Biochemist: The target is a WbqC family protein from a Bacteroidales bacterium, and the sequence may be only one domain of it. The binder is a nanobody. Both chains are numbered sequentially from their first residue as shown, so these are not standard antibody numbers.
Target sequence: MSNSIALLSCAYFPPVEYFHILAEYPLVAIEAFENYQKQSYRSRCVIYASEGPCVLQLPICHDSLRSEPISATRIDYSKNWLHQHKIAIMSAYRSSSFFEYYWDDIVAILDSKPERLFDLNFQLTKHIANELGLRCTITATDHYYQESEDDFRNRIHPKAKQTIFEPKPYYQIFSEKAGFYGNLSILDLLFHEGPQAIDFL
Starting nanobody: EVQLVESGGGVVQPGGSLRLSCVASRIIFSLNNMAWYRQTPGNQRDWLATIKSSGKLFYADSVKGRFTVSRDNAKNTVYLQMNSLRPEDTALYYCRDESRGYWGQGTLVTVSS

Computed backbone of the complex, before any changes:
């Protein structure tokens, strides 16, 4: 385990590789003062639905920010995304071994309807880290870091050429027909492996 | 701070039974999800069973039908009733406060003929 601090972006139901970093570092800082970046995990996750990989996009209020920090970015609840995301996740994972183990607590966080994107992402990430049995201390930054030694803010990205670690295969309800699909949202690993999910990080 | 103390381990013949107890020091026990794990030398801890604060029960496939988790909130205690024990159940058994991430010190169960 590294002795340095990992600097990560906030992320919506982050991919498995994000949680690999949480498993490798005793101290993790989640960036609260950068600008919001479109088309990143800050506002989207990838699950595996009946027809294959499926992006769940969380809409933000565009009128709130031109230069405000990501911690000030507001979620757009005027759109029906919350209901749609819950239905999509249930449809994809209701038959997995551990869906019922975790779902009510995750729904409680979603249904609290945090005003800000950062707050939703932070609460979900901390909750899931605890459910995985991870021991890292997770904090929010109090200023924008210009440079950092272990800076992952832009290395974990849907368009990255390579993941930062090779995903370890685990059981997926769809793998008999589709083979293993790595680096999906942490929800995929959590719902399929449950309390043993940490073994794959 | 939460303190978790397991007891009830010991030596038992295959097919036998043991009941493990885990006593928590905190008065807010009724709000916590509690779980049992076990560990053999050189291996990672294996999850066995969870009892949620709601009373919902969850079991690993390897112990389903043989082990039963229960709780007594008045005594701040979670139990693991282990029946039909097999030599492969030999391990150090831990309870965990799933809500706060704290572990007990463990109690040894040996199943040998």
What does the site look like?

Structural biologist: First, a caution: the structures and binding outcomes we discuss are all computed, and none has been measured at the bench. In the starting model, the nanobody sits on a helical stretch of the target around E100, Y101 and D104, and on loops around N130 and P195. From the framework, W47 packs against the target's F98, Y101 and P195. In CDR2, T50 hydrogen-bonds to Y101 and packs on it, K52 reaches the backbone of Y101, K56 forms a salt bridge with D104, and F58 lies against E100 and Y101. In CDR3, E98 and S99 both use their own backbones to hydrogen-bond to N130. Two spots look uneasy: E98 is near the target's E131, and framework R45 is near its R135, like charge facing like charge. This starting design is our first reference.

Biochemist: Take CDR2 first. What happens with T50K and K52R together?

Structural biologist: The pair is predicted to destabilize the complex strongly, so the reference stays. In the reference, both residues hold Y101, T50 through a hydrogen bond and K52 through its backbone. The model finds no dependable pose for the candidate, so its new contacts can't be read. K52R keeps the positive charge, while T50K puts a long side chain where a small one fitted, so crowding at 50 is a possible cause. The pair doesn't separate the two effects.

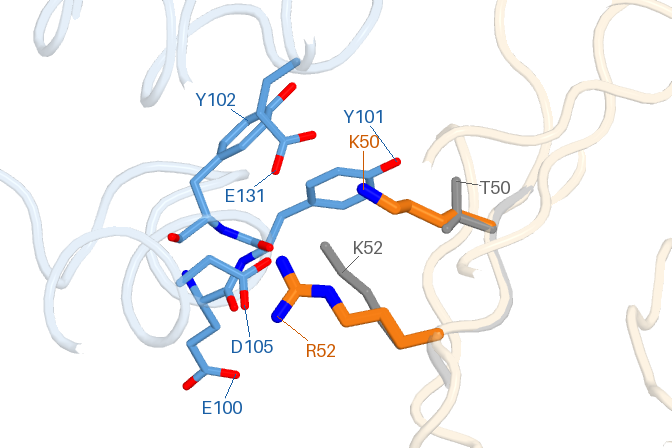
T50K and K52R beside the target's E100, Y101, Y102, D105 and E131, with the old side chains in gray, the new ones in orange and the target's residues in blue. These views use one predicted model apiece and draw its polar contacts as dashes; the description keeps to bonds found in a majority of the models.

Biochemist: Now N32R in CDR1 with E98L in CDR3. The first adds a positive charge, and the second removes a negative one near E131.

Structural biologist: This candidate underperforms the reference in silico, plainly but not drastically, and it is set aside. N32 has no steady contact with the target to lose, whereas E98 has its backbone hydrogen bond to N130. The candidate's pose is too uncertain to show whether that bond survives, and the contacts don't tell us which substitution does the harm.

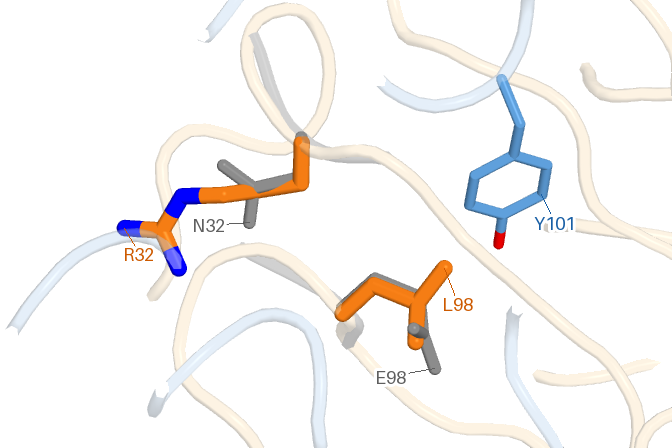
N32R and E98L, with the target's Y101.

Biochemist: Back to CDR2, with T50Y and F58A. One side chain grows and its neighbour shrinks.

Structural biologist: A large predicted loss, and the reference is unchanged. T50 gives up its place for a bulky ring, and F58, which covers E100 and Y101, is cut back to a methyl group. No reliable pose emerges. Losing that aromatic surface probably hurts, though the tyrosine at 50 may be just as much to blame.

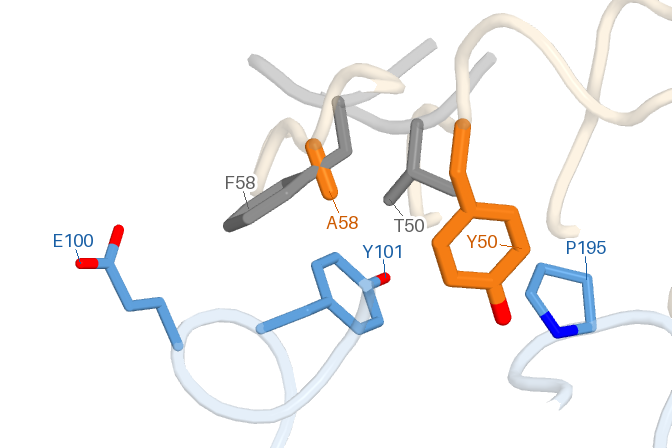
T50Y and F58A, with the target's E100, Y101 and P195.

Biochemist: What if both positions stay greasy, with T50I and F58L?

Structural biologist: That is also predicted to destabilize the complex strongly, and the reference holds. Isoleucine can't make the side-chain hydrogen bond that T50 gives Y101, and leucine is greasy but lacks the flat ring of F58. The lost hydrogen bond is a reasonable suspect, but the model again offers no trustworthy pose to check it against.

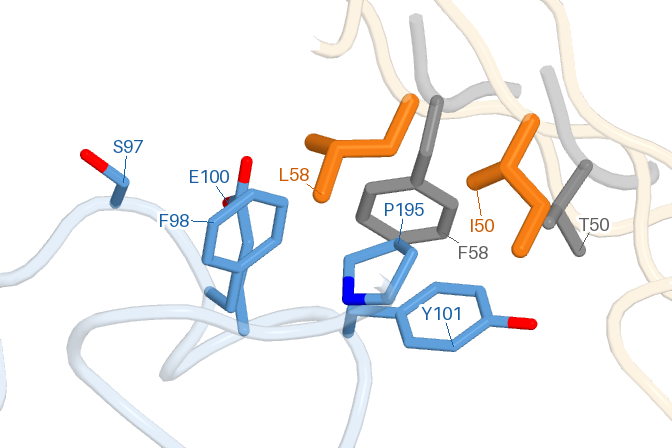
T50I and F58L, with the target's S97, F98, E100, Y101 and P195.

Biochemist: Then keep T50 and try F58L with E98D, which shortens the acid in CDR3.

Structural biologist: It underperforms in silico, by a plain margin, and is not carried forward. F58 again loses its aromatic ring over E100 and Y101. E98D keeps the negative charge near E131, so it offers no obvious relief there. The pose is unclear, and the blame can't be divided between the two.

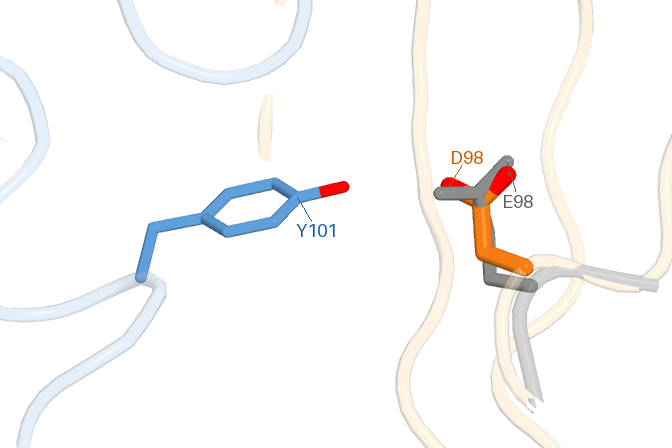
E98D, with the target's Y101.

Biochemist: Can we see position 50 by itself? Try T50E.

Structural biologist: On its own, T50E is predicted to destabilize the complex strongly, so the reference remains. This is the cleanest evidence so far that position 50 is sensitive. Glutamate can still hydrogen-bond, but it is larger than threonine and brings a negative charge to a site already lined with the target's acids. Repulsion is a likely contributor, although without a settled pose it stays an inference.

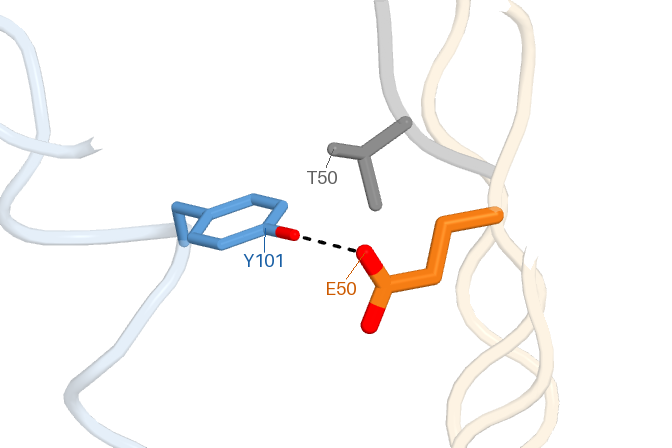
T50E, with the target's Y101.

Biochemist: And T50I with F58Y? That keeps an aromatic ring at 58.

Structural biologist: The candidate falls far behind the reference in silico and is dropped. F58Y preserves the ring that packs on E100 and Y101, yet the pair still fails to give a convincing pose. T50I may be the heavier burden, since it removes the hydrogen bond to Y101, but F58Y is never tested alone.

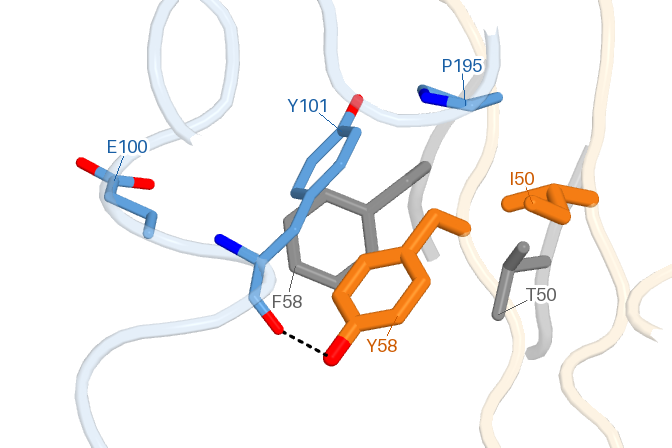
T50I and F58Y, with the target's E100, Y101 and P195.

Biochemist: Let's move to the arginines of CDR3. R96I and R100N remove two positive charges.

Structural biologist: The prediction is essentially level with the reference, which therefore stays. Both arginines only graze the target, R96 near N130 and G133 and R100 near N130, and their replacements make no steady contact. Elsewhere, E98 trades its backbone hydrogen bond to N130 for a side-chain one to Y101, and the backbone of R45 gains a hydrogen bond to Q196. With so little lost at the arginines themselves, a flat result is unsurprising.

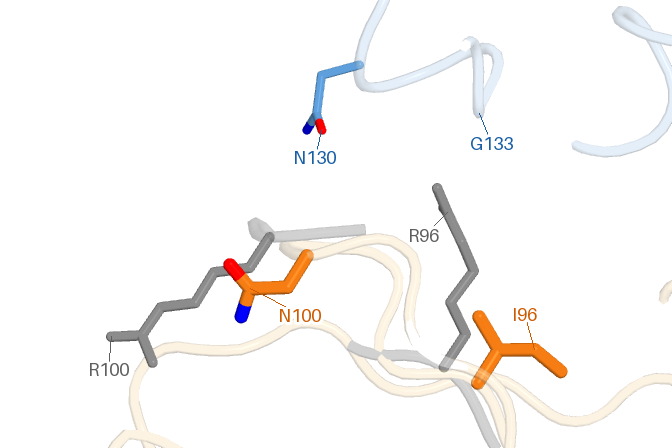
R96I and R100N, with the target's N130 and G133.

Biochemist: What about E98L with S99R, side by side in CDR3?

Structural biologist: No real change is predicted, and the reference is kept. Both positions still hydrogen-bond to N130 through their backbones, which the new side chains leave intact. E98L removes the like charge near E131, and R45 no longer sits close to R135. That relief doesn't show up as a better prediction, and the contacts don't explain why.

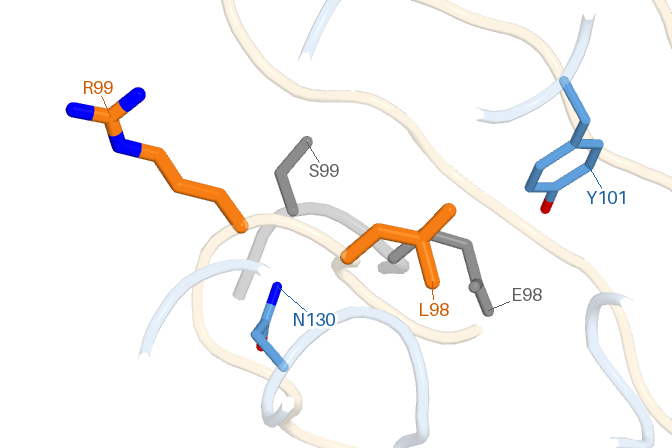
E98L and S99R, with the target's Y101 and N130.

Biochemist: Now E98M alone, another uncharged, greasy side chain at that position.

Structural biologist: E98M outperforms the reference in silico and becomes the new reference. M98 itself only skims N130, E131 and G133, and the old backbone hydrogen bond to N130 is gone. But the whole pose shifts: Y37 now hydrogen-bonds to the backbone of P195, the backbone of R45 bonds to Q196, and K52 gains a salt bridge with E131. Removing the negative charge beside E131 may help the binder settle this way.

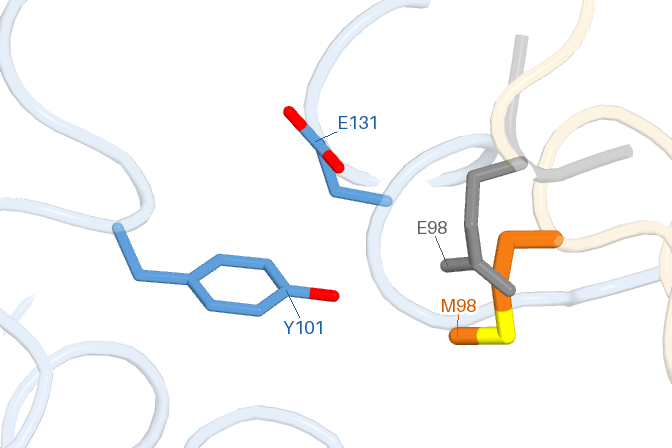
E98M, with the target's Y101 and E131.

Biochemist: On that new reference, try K52V. How much does the lysine matter?

Structural biologist: A great deal, by this prediction: K52V is strongly destabilizing, and the E98M design remains the reference. There, K52 hydrogen-bonds to the backbone of Y101, packs on its ring, and forms salt bridges with D105 and E131. Valine has no charge to offer those acids, which probably accounts for much of the loss. The candidate has no reliable pose.

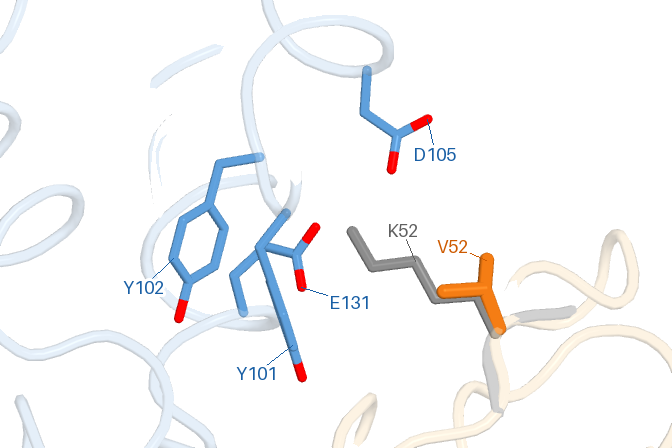
K52V, with the target's Y101, Y102, D105 and E131.

Biochemist: And R100N with G101A, near the tip of CDR3?

Structural biologist: It underperforms the reference, plainly, and is not adopted. R100 touches L134 and R135 only lightly, and N100 has no steady contact. A101 actually gains packing on G133, so the contacts don't explain the drop. A glycine replaced by alanine has less backbone freedom, which could matter here, but the pair leaves that unproven.

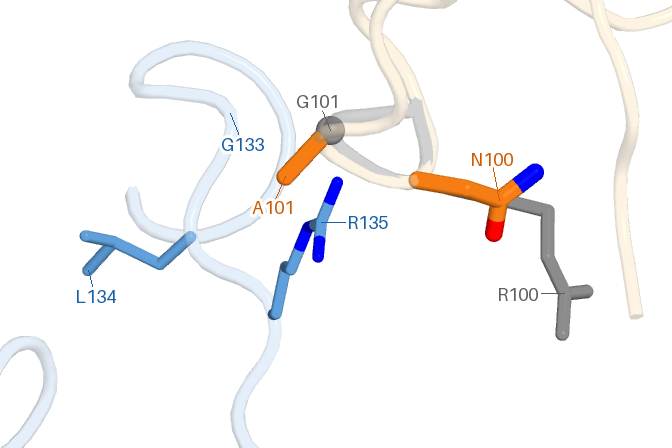
R100N and G101A, with the target's G133, L134 and R135.

Biochemist: In CDR1, what does N33L do?

Structural biologist: It is predicted to destabilize the complex strongly, and the reference is unchanged. That is striking, because N33 only brushes E131 in the reference. Leucine is greasy and can't hydrogen-bond through its side chain, so it is probably a poor neighbour for an acid. The pose is too uncertain to say more.

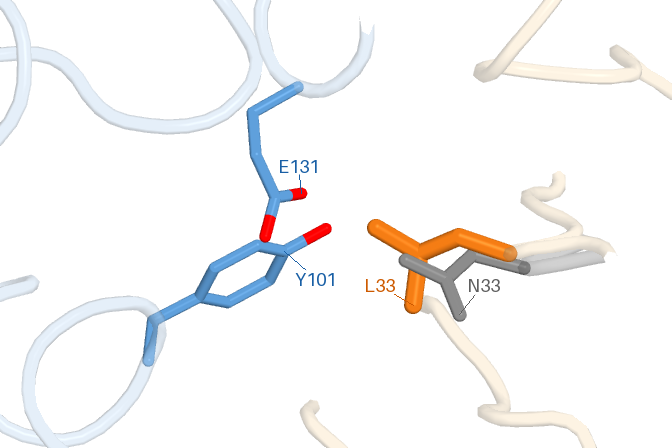
N33L, with the target's Y101 and E131.

Biochemist: Next, R100G alone, which strips the side chain away.

Structural biologist: It performs about the same as the reference, so it isn't carried forward. G100 still lies lightly against G133, L134 and R135, and M98 now packs on P195. Losing an arginine beside the target's own R135 seems to cost little.

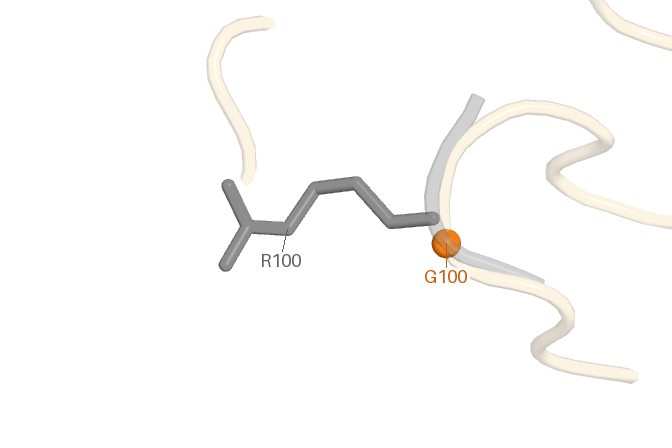
R100G, where no target residue is close enough to be drawn.

Biochemist: And R100G again, this time with S99N?

Structural biologist: Together they are predicted to stabilize the complex relative to the reference, and the pair becomes the new reference. S99 barely met N130, while N99 hydrogen-bonds to its backbone and packs on it. M98 packs on P195, as it did with R100G alone, and R96 switches its hydrogen bond from the backbone of G133 to that of P195. Since R100G alone changed little, the gain seems to depend on S99N, either by itself or in combination. Asparagine's polar amide suits that exposed backbone.

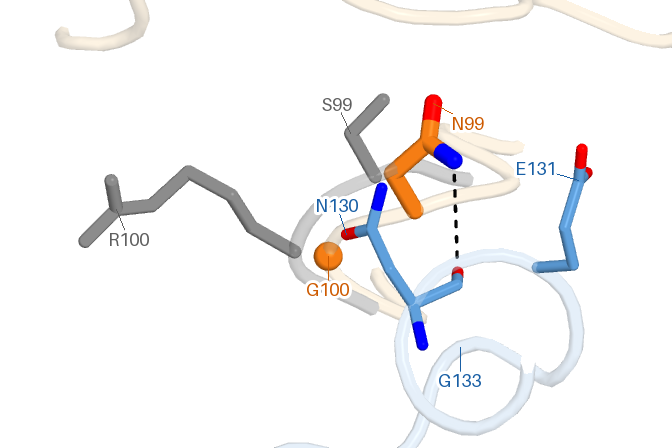
S99N and R100G, with the target's N130, E131 and G133.

Biochemist: So which design is best overall?

Structural biologist: This last one, carrying E98M, S99N and R100G. It is predicted to be far better than the starting design, with a confidently modelled interface.
Final nanobody: EVQLVESGGGVVQPGGSLRLSCVASRIIFSLNNMAWYRQTPGNQRDWLATIKSSGKLFYADSVKGRFTVSRDNAKNTVYLQMNSLRPEDTALYYCRDMNGGYWGQGTLVTVSS

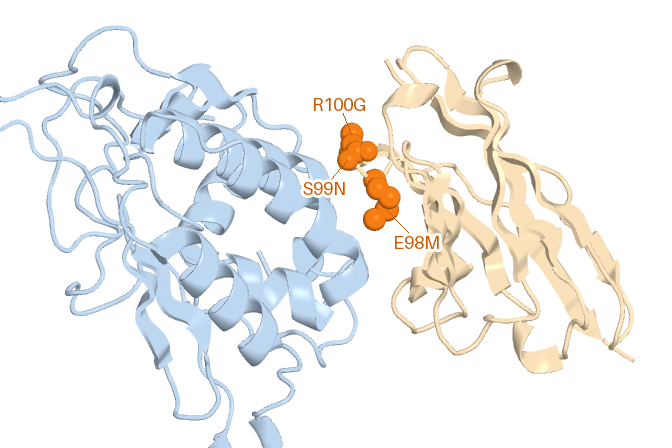
The whole final complex, with the target in pale blue, the binder in pale orange, and the side chains that differ from the start as orange spheres.

Biochemist: What, then, does this target want from a binder?

Structural biologist: The predictions favor a positive charge facing its acids. K52 meets D105 and E131 while holding Y101, and losing it is costly; K56 pairs with D104, though it was never varied. Position 50 favors a small side chain that can hydrogen-bond to Y101: lysine, tyrosine, isoleucine and glutamate all appear in poor candidates, though only glutamate was tested alone. An aromatic at 58 looks sensible over E100 and Y101, but every change there came with another. W47, on F98 and P195, and Y37, at the backbone of P195, look useful but are untested. N33 should stay polar, as it hydrogen-bonds to E131 in the final model.

In CDR3, the predictions favor uncharged methionine at 98, which packs on P195, over an acid near E131. Leucine there brought no gain, but it was only tried alongside other changes. Asparagine at 99 suits the backbone of N130, and position 100 tolerates losing its arginine. What to avoid is bulk or negative charge at 50, a greasy residue at 33 or 52, and, more tentatively, alanine at 101.